# Mutating a minibinder against Weaselvirus thioredoxin

Target, Weaselvirus thioredoxin: MKTLIVYGQDLDNCVLCRQYEPVVQMLIEEGYEVERIDAFTPEGIANPRNLEYQVMGTPTTIILNDGEYETQFVGARPLSFMHKLLEN

Starting binder, 93 residues: GLKRYKKILRTFLKGAKKLNKKVAKSKKVEAVIKEGQKEVDGLKSAKQVQKKMREVANKIVVLTAENIKIAMMFIMFYNMMRNKLKRAIAADN

The predicted pose of the binder on its target:
């Protein structure tokens, strides 16, 4: 089962996070498990995935398959891209 | 090999100590670094060296997370040293 970790930040401060938000919300509505982490809070900075995946910008999406790292990318993606990635 | 990877880890720990003295001035960060320094000699593989560097960096980031600018300085320094270690391992394999 594929799951997502999405590093983001305050939408007022991140144009790409705003562009990506409808896609992420649709994926959640479709039943995908999405964990959200704010890159610019103490809790997000202290999350060990920050150093593990070398998160360098927002939004960053990490895809796990049965809990194992599969891939990651930076930036917004359209829903059709996400469906192809998640349905493989 | 392993001797070189340990040298890179020791360089990271020395640099983190210097950065702490300059910006964080934290006794807790200093203690984490000193404990990491004691553990270097016992490491037996490239993977153990990589894991130790990340574990020490994570502890420092947790301790400094309330000051985002300071935490980011340690993250940037860790990323530089992690990449140096990764390249050294790749060159040997």

The site lies between target Phe40 and Met56, with Pro42, Ile45, Ala46, Pro48, Leu51 and Glu52 in helices and Gln54 in a loop. The binder faces it with helices 3 and 4 and the loop between them. All structures and binding effects here are a model's predictions, not measurements.

Each trial mutates the incumbent, the best design so far, and is compared with it.

## Trial 1: N83H

Q: Binder Asn83, in helix 4, grazes target Gln54. What does histidine do here?

A: Predicted binding is reduced. His83 makes no steady target contact, so the ring may be less able than the amide to engage Gln54.

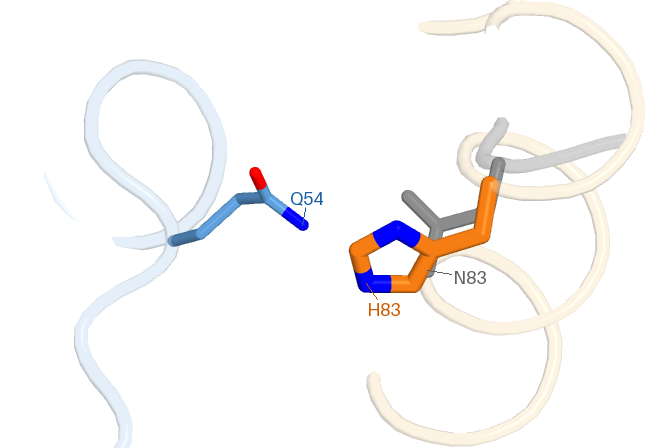
N83H near target Gln54, with the old side chain gray, the new one orange and target residues blue. Each close-up shows one of several predicted models, with close polar atoms joined by dashes; the discussion ignores those that don't recur across predictions.

## Trial 2: E66Y

Q: Binder Glu66, in the loop, packs against target Pro42. How does tyrosine compare?

A: The calculation disfavors it. Aromatic rings often stack on proline, but Tyr66 keeps no steady target contact, which probably explains the loss.

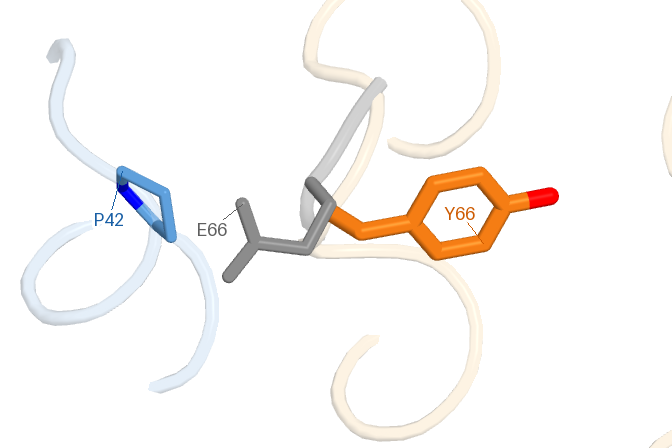
E66Y with target Pro42.

## Trial 3: N58I

Q: Binder Asn58, in helix 3, rests on target Pro48 and Leu51. What follows from making it isoleucine?

A: Predicted binding is sharply reduced. Ile58 touches the same residues, while target Leu51 gains binder Val61 and loses binder Arg54. The position may need a polar group, or tolerate branching near the backbone poorly.

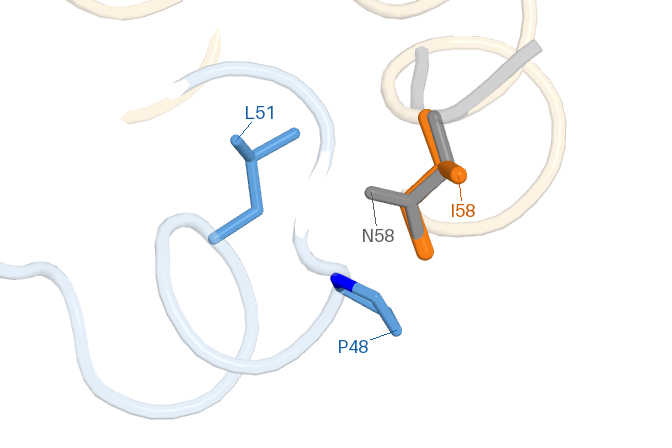
N58I with target Pro48 and Leu51.

## Trial 4: V61I+E66K

Q: Binder Val61, in helix 3, packs against target Ile45, and Glu66 against Pro42. What if the first grows and the second reverses charge?

A: The pair is predicted to impair binding greatly. Ile61 reaches target Leu51 as well as Ile45, but Lys66 only brushes Pro42. Either crowding or the weakened loop contact could be responsible.

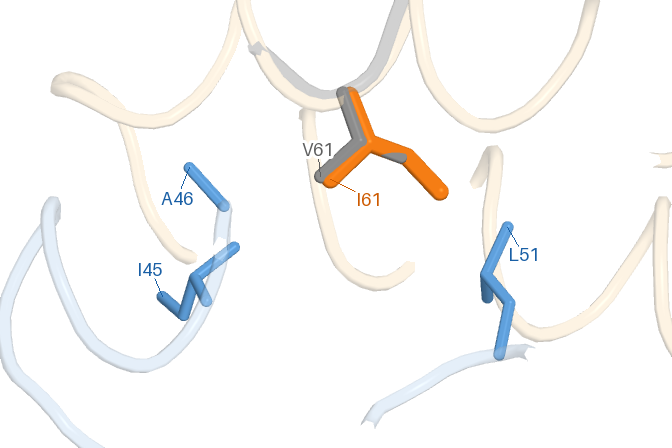
V61I with target Ile45, Ala46 and Leu51.

## Trial 5: A65V+N83H

Q: Binder Ala65, in helix 3, sits against target Pro42, and Asn83 grazes Gln54. How do valine and histidine fare together?

A: By the model, this variant is less likely to bind. Val65 adds target Ile45 to its contacts, while His83 again loses Gln54. N83H was disfavored alone, so valine offers no rescue, though its own effect is unclear.

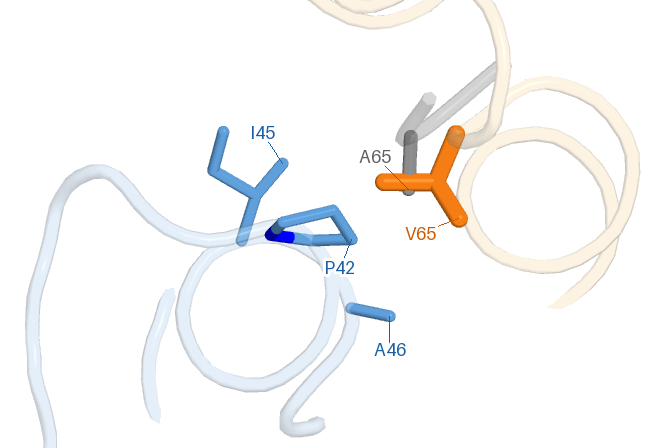
A65V with target Pro42, Ile45 and Ala46.

## Trial 6: V61A

Q: Binder Val61 lies against target Ile45. What happens when it shrinks to alanine?

A: Predicted binding drops steeply, and the model cannot place the binder with confidence. Removing valine's methyl groups probably leaves a gap in the hydrophobic packing.

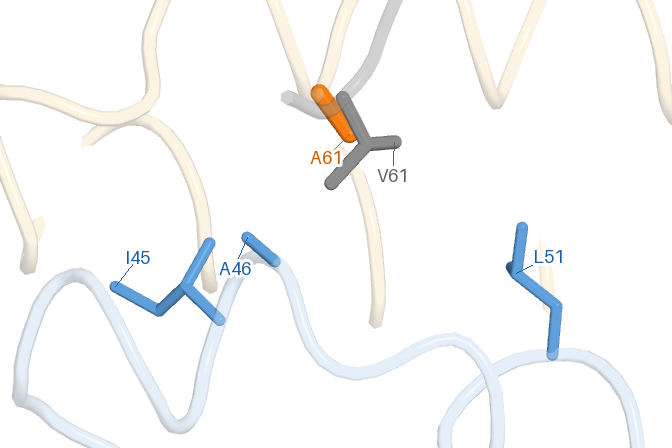
V61A with target Ile45, Ala46 and Leu51.

## Trial 7: A57G+Y78W

Q: Binder Ala57, in helix 3, skims target Leu51, and Tyr78, in helix 4, packs against it. What do glycine and tryptophan bring?

A: The calculation strongly disfavors them and yields no reliable binding arrangement. Glycine may loosen the helix, or tryptophan may fit poorly beside Leu51; the trial cannot separate these effects.

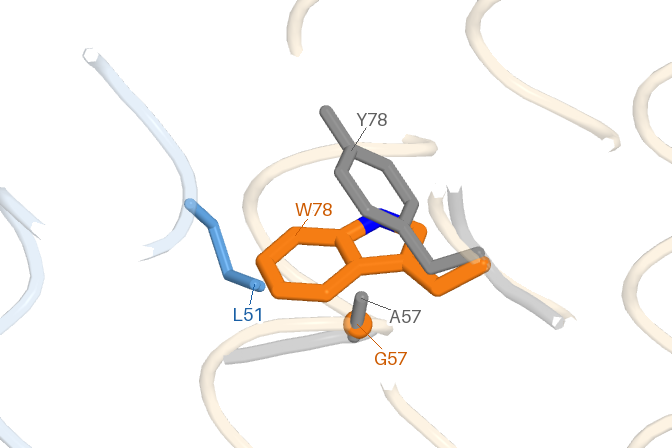
Y78W and A57G overlaid on the earlier design's pose, with target Leu51.

## Trial 8: A65L

Q: Binder Ala65 meets target Pro42 with just a methyl group. How does leucine perform?

A: The binder becomes far less likely to bind, by the model, and its position is uncertain. The helix presumably approaches Pro42 too closely to admit leucine.

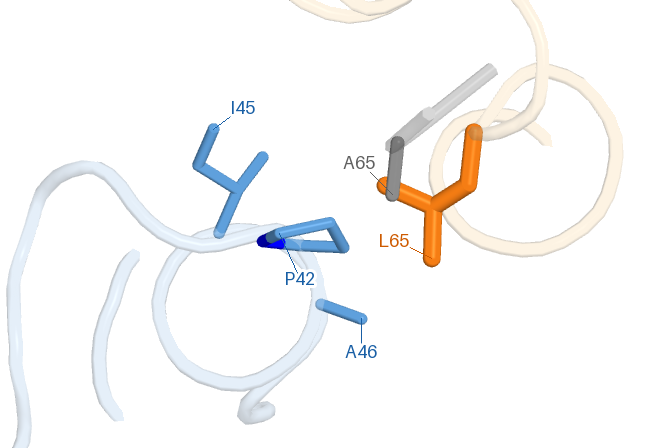
A65L with target Pro42, Ile45 and Ala46.

## Trial 9: N58Q

Q: Binder Asn58 contacts target Pro48 and Leu51. What comes of lengthening it to glutamine?

A: Predicted binding is improved, and N58Q enters the incumbent. Gln58 gives up Leu51 but keeps Pro48 and hydrogen-bonds to the backbone of target Ala46. The extra methylene likely brings the amide within reach of a bond that isoleucine's side chain could never make.

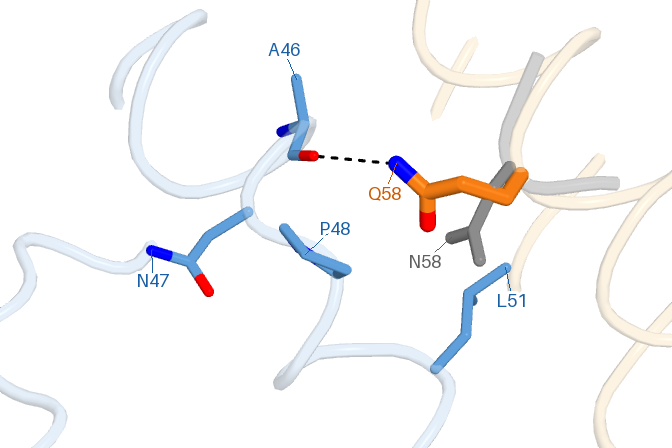
N58Q with target Ala46, Asn47, Pro48 and Leu51.

## Trial 10: I68T

Q: In the incumbent, binder Ile68 of helix 4 packs against target Thr41 and Ile45. What does the smaller, more polar threonine do?

A: Predicted binding is essentially unchanged, so Ile68 stays. Thr68 keeps Ile45 and trades Thr41 for Pro42, apparently an even exchange.

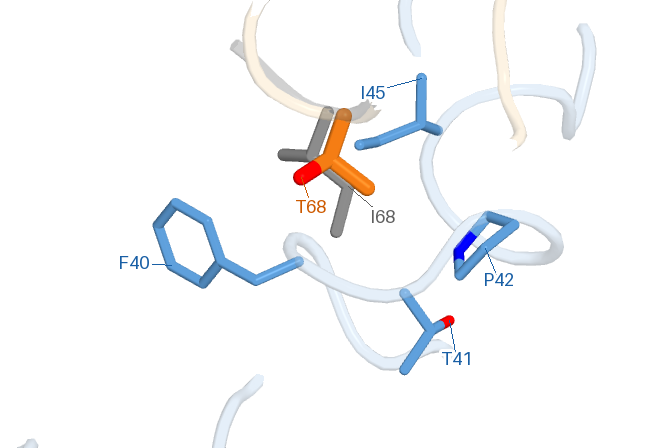
I68T with target Phe40, Thr41, Pro42 and Ile45.

## Trial 11: Q58S+V62F

Q: Binder Gln58 bonds to target Ala46 and rests on Pro48; Val62, also in helix 3, brushes Ala46. How do serine and phenylalanine compare?

A: Together they are predicted to impair binding severely. Ser58 loses the bond and only grazes Pro48 and Leu51, while Phe62 still hardly meets Ala46. Serine is plausibly too short, though phenylalanine may share the blame.

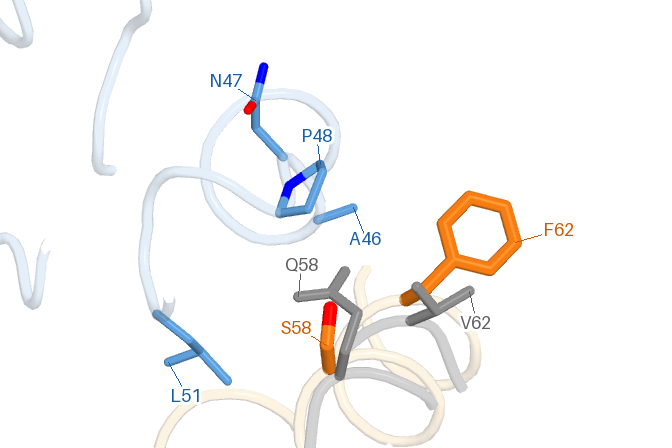
Q58S and V62F with target Ala46, Asn47, Pro48 and Leu51.

## Trial 12: I68Y

Q: Binder Ile68 touches target Thr41 and Ile45. What about an aromatic ring here?

A: The calculation shows no clear preference, and the incumbent stands. Tyr68 contacts target Phe40 and Ile45. Like threonine it retains Ile45, suggesting an adaptable position at the interface's edge.

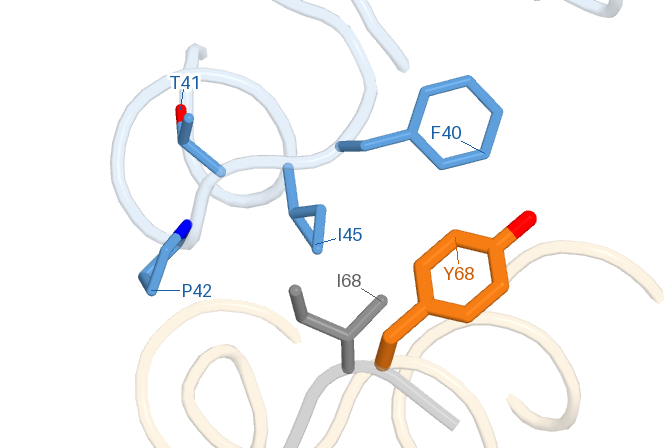
I68Y with target Phe40, Thr41, Pro42 and Ile45.

## Trial 13: A65E+M72E

Q: Binder Ala65 adjoins target Pro42, and Met72, in helix 4, skims Ile45. What if both become glutamate?

A: Predicted binding is greatly reduced, with no dependable placement of the binder. Burying charge against nonpolar residues is probably costly, and Glu65 may also be too large.

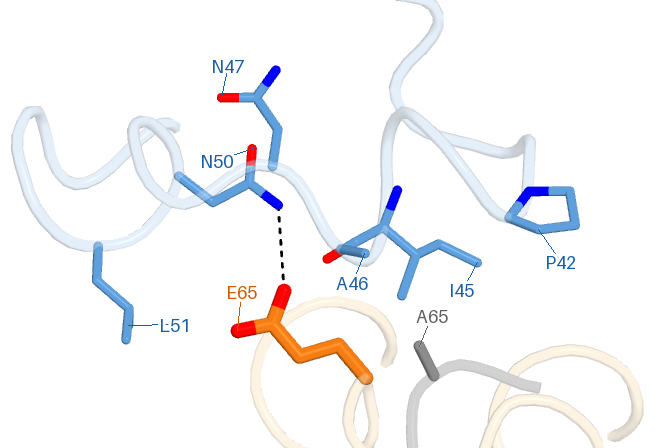
A65E with target Pro42, Ile45, Ala46, Asn47, Asn50 and Leu51.

## Trial 14: M80I+R82M

Q: In binder helix 4, Met80 has no steady target contact, while Arg82 packs against and hydrogen-bonds to target Gln54. How do isoleucine and methionine fare?

A: The calculation favors the pair, and both join the incumbent. Ile80 stays off the target, and Met82 packs against Gln54 without the bond. Elsewhere, binder Tyr78 now bonds to the target Leu51 backbone, binder Lys86 bonds to Gln54, and binder Asn79 contacts target Met56. The helix may settle more snugly, but neither mutation can be credited alone.

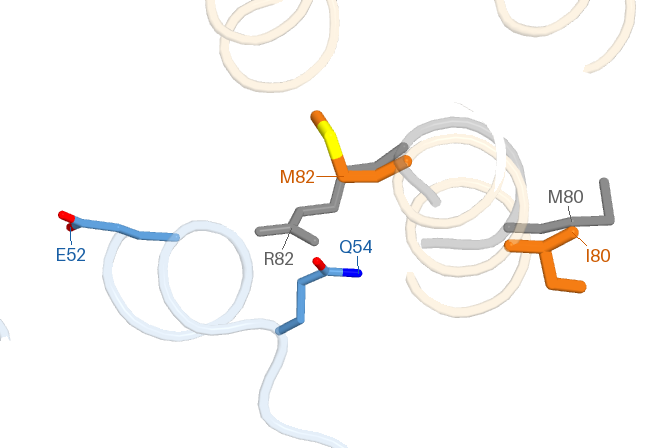
R82M and M80I with target Glu52 and Gln54.

## Trial 15: A57Q+M82V

Q: Binder Ala57 grazes target Leu51, and Met82 lies against Gln54. What results from glutamine and valine, respectively?

A: By the model, binding is much less likely, and no trustworthy complex emerges. Glutamine might crowd Leu51; alternatively, valine, short and less suited to helices, might fail to support Gln54.

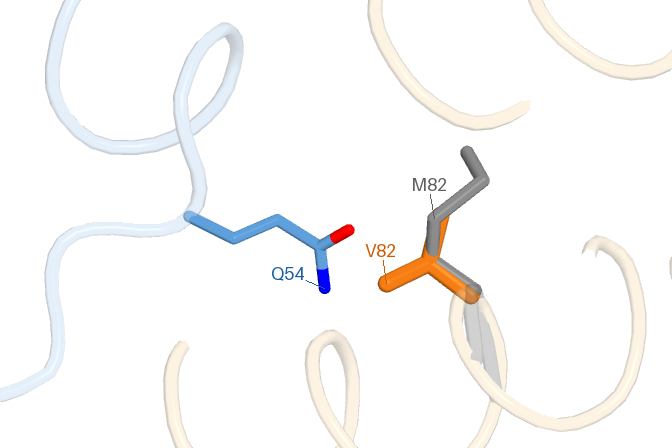
M82V overlaid on the earlier design's pose, with target Gln54.

## Trial 16: E66F+Y78E

Q: Binder Glu66 touches target Pro42, while Tyr78 packs against Leu51 and bonds to its backbone. What do phenylalanine and glutamate do in their places?

A: They are predicted to impair binding heavily, leaving the docking uncertain. Glu78 replaces a ring with a charge beside a leucine, and Phe66 may share tyrosine's difficulty in the loop. Both could contribute.

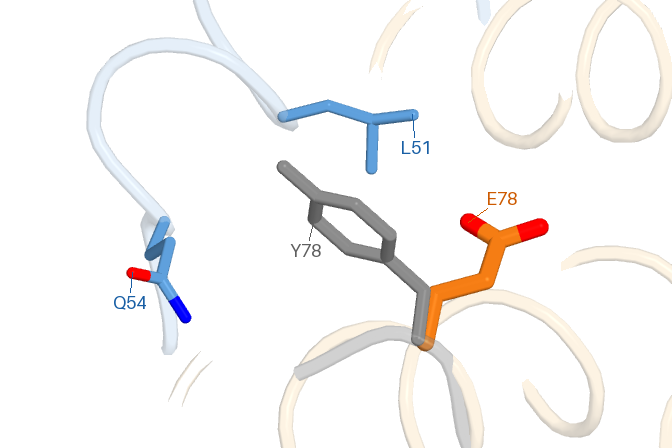
Y78E overlaid on the earlier design's pose, with target Leu51 and Gln54.

## Trial 17: D41E

Q: Binder Asp41, in helix 2, makes no steady target contact. How does glutamate compare?

A: Predicted binding is about the same, and Asp41 is kept. Glu41 also stays clear of the target, as might be expected for a conservative change outside the interface.

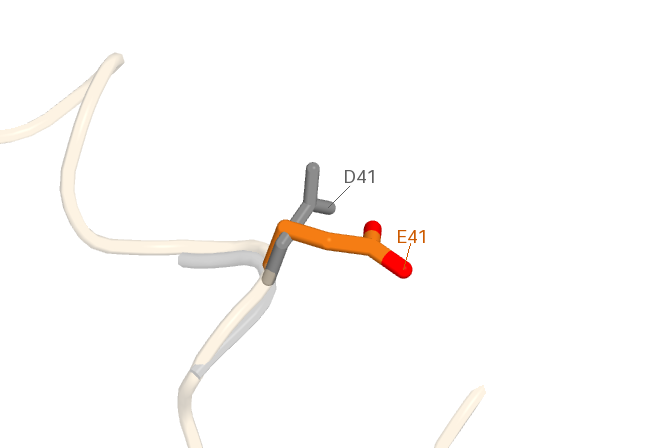
D41E, with no target residue close enough to draw.

## Trial 18: A65G+Y78W

Q: Binder Ala65 contacts target Pro42, and Tyr78 both packs against and bonds to Leu51. What if one shrinks to glycine and the other grows to tryptophan?

A: The calculation strongly disfavors this. Gly65 scarcely reaches Pro42; Trp78 touches target Leu51 and Gln54 but lacks the backbone bond. Binder Arg54 loses target Glu52, and binder Met82 loses Gln54. Tryptophan may displace its neighbors, although it is never tested alone.

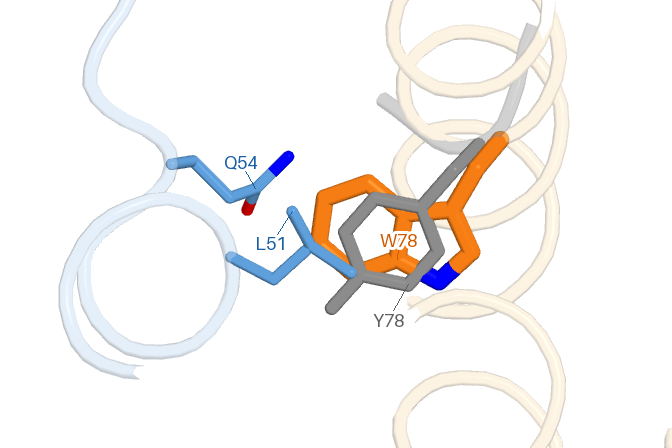
Y78W with target Leu51 and Gln54.

## Trial 19: A57L+V62E

Q: Binder Ala57 and Val62 lightly touch target Leu51 and Ala46, respectively. What is the effect of leucine and glutamate?

A: Predicted binding is reduced. Leu57 packs against Leu51, and Glu62 still only skims Ala46. Binder Val61 gains Ala46, but binder Gln58 loses target Pro48, hinting that helix 3 shifts unfavorably under one or both mutations.

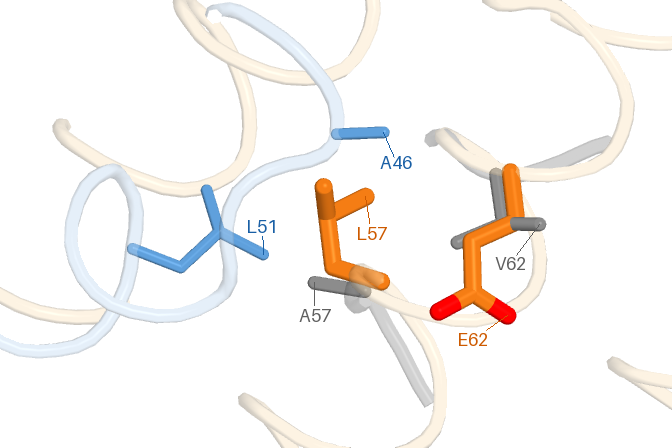
A57L and V62E with target Ala46 and Leu51.

## The best design and what the target wants

The best design is N58Q+M80I+R82M, from trial 14. Its predicted binding is greatly improved over the start, and its interface is modelled with confidence.

Final binder: GLKRYKKILRTFLKGAKKLNKKVAKSKKVEAVIKEGQKEVDGLKSAKQVQKKMREVAQKIVVLTAENIKIAMMFIMFYNIMMNKLKRAIAADN

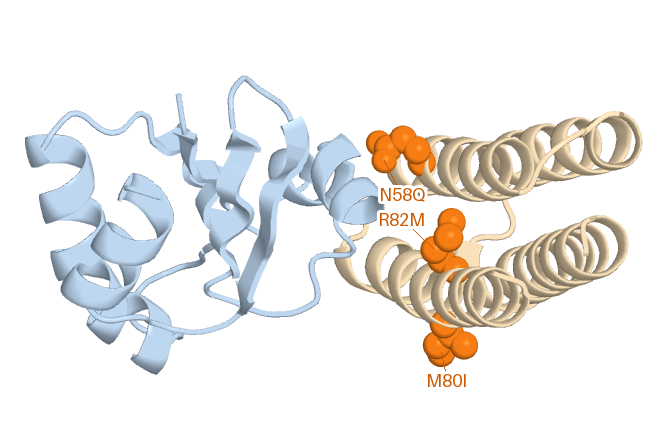
The whole final complex, with the target pale blue, the binder pale orange and side chains that differ from the start as orange spheres.

The predictions favor a close fit over target Pro42, Ile45 and Leu51. On the binder, that means a small alanine at 65, glutamate at 66 against Pro42, valine at 61 against Ile45, and Arg54, Ile75 and Tyr78 around Leu51. Position 68 accepts isoleucine, threonine or tyrosine.

They also favor polar groups that reach the target backbone: binder Gln58 to Ala46 and binder Tyr78 to Leu51. Target Gln54 is surrounded by packing from binder Met82, introduced together with Ile80, and hydrogen bonds from binder Asn79, Asn83 and Lys86.

The calculations advise against isoleucine at binder position 58, alanine at 61, leucine at 65, tyrosine at 66 and histidine at 83. Replacing binder Ala57, Val62 or Tyr78, or adding charge beside the nonpolar patch, also looks risky, though that evidence comes only from paired mutations.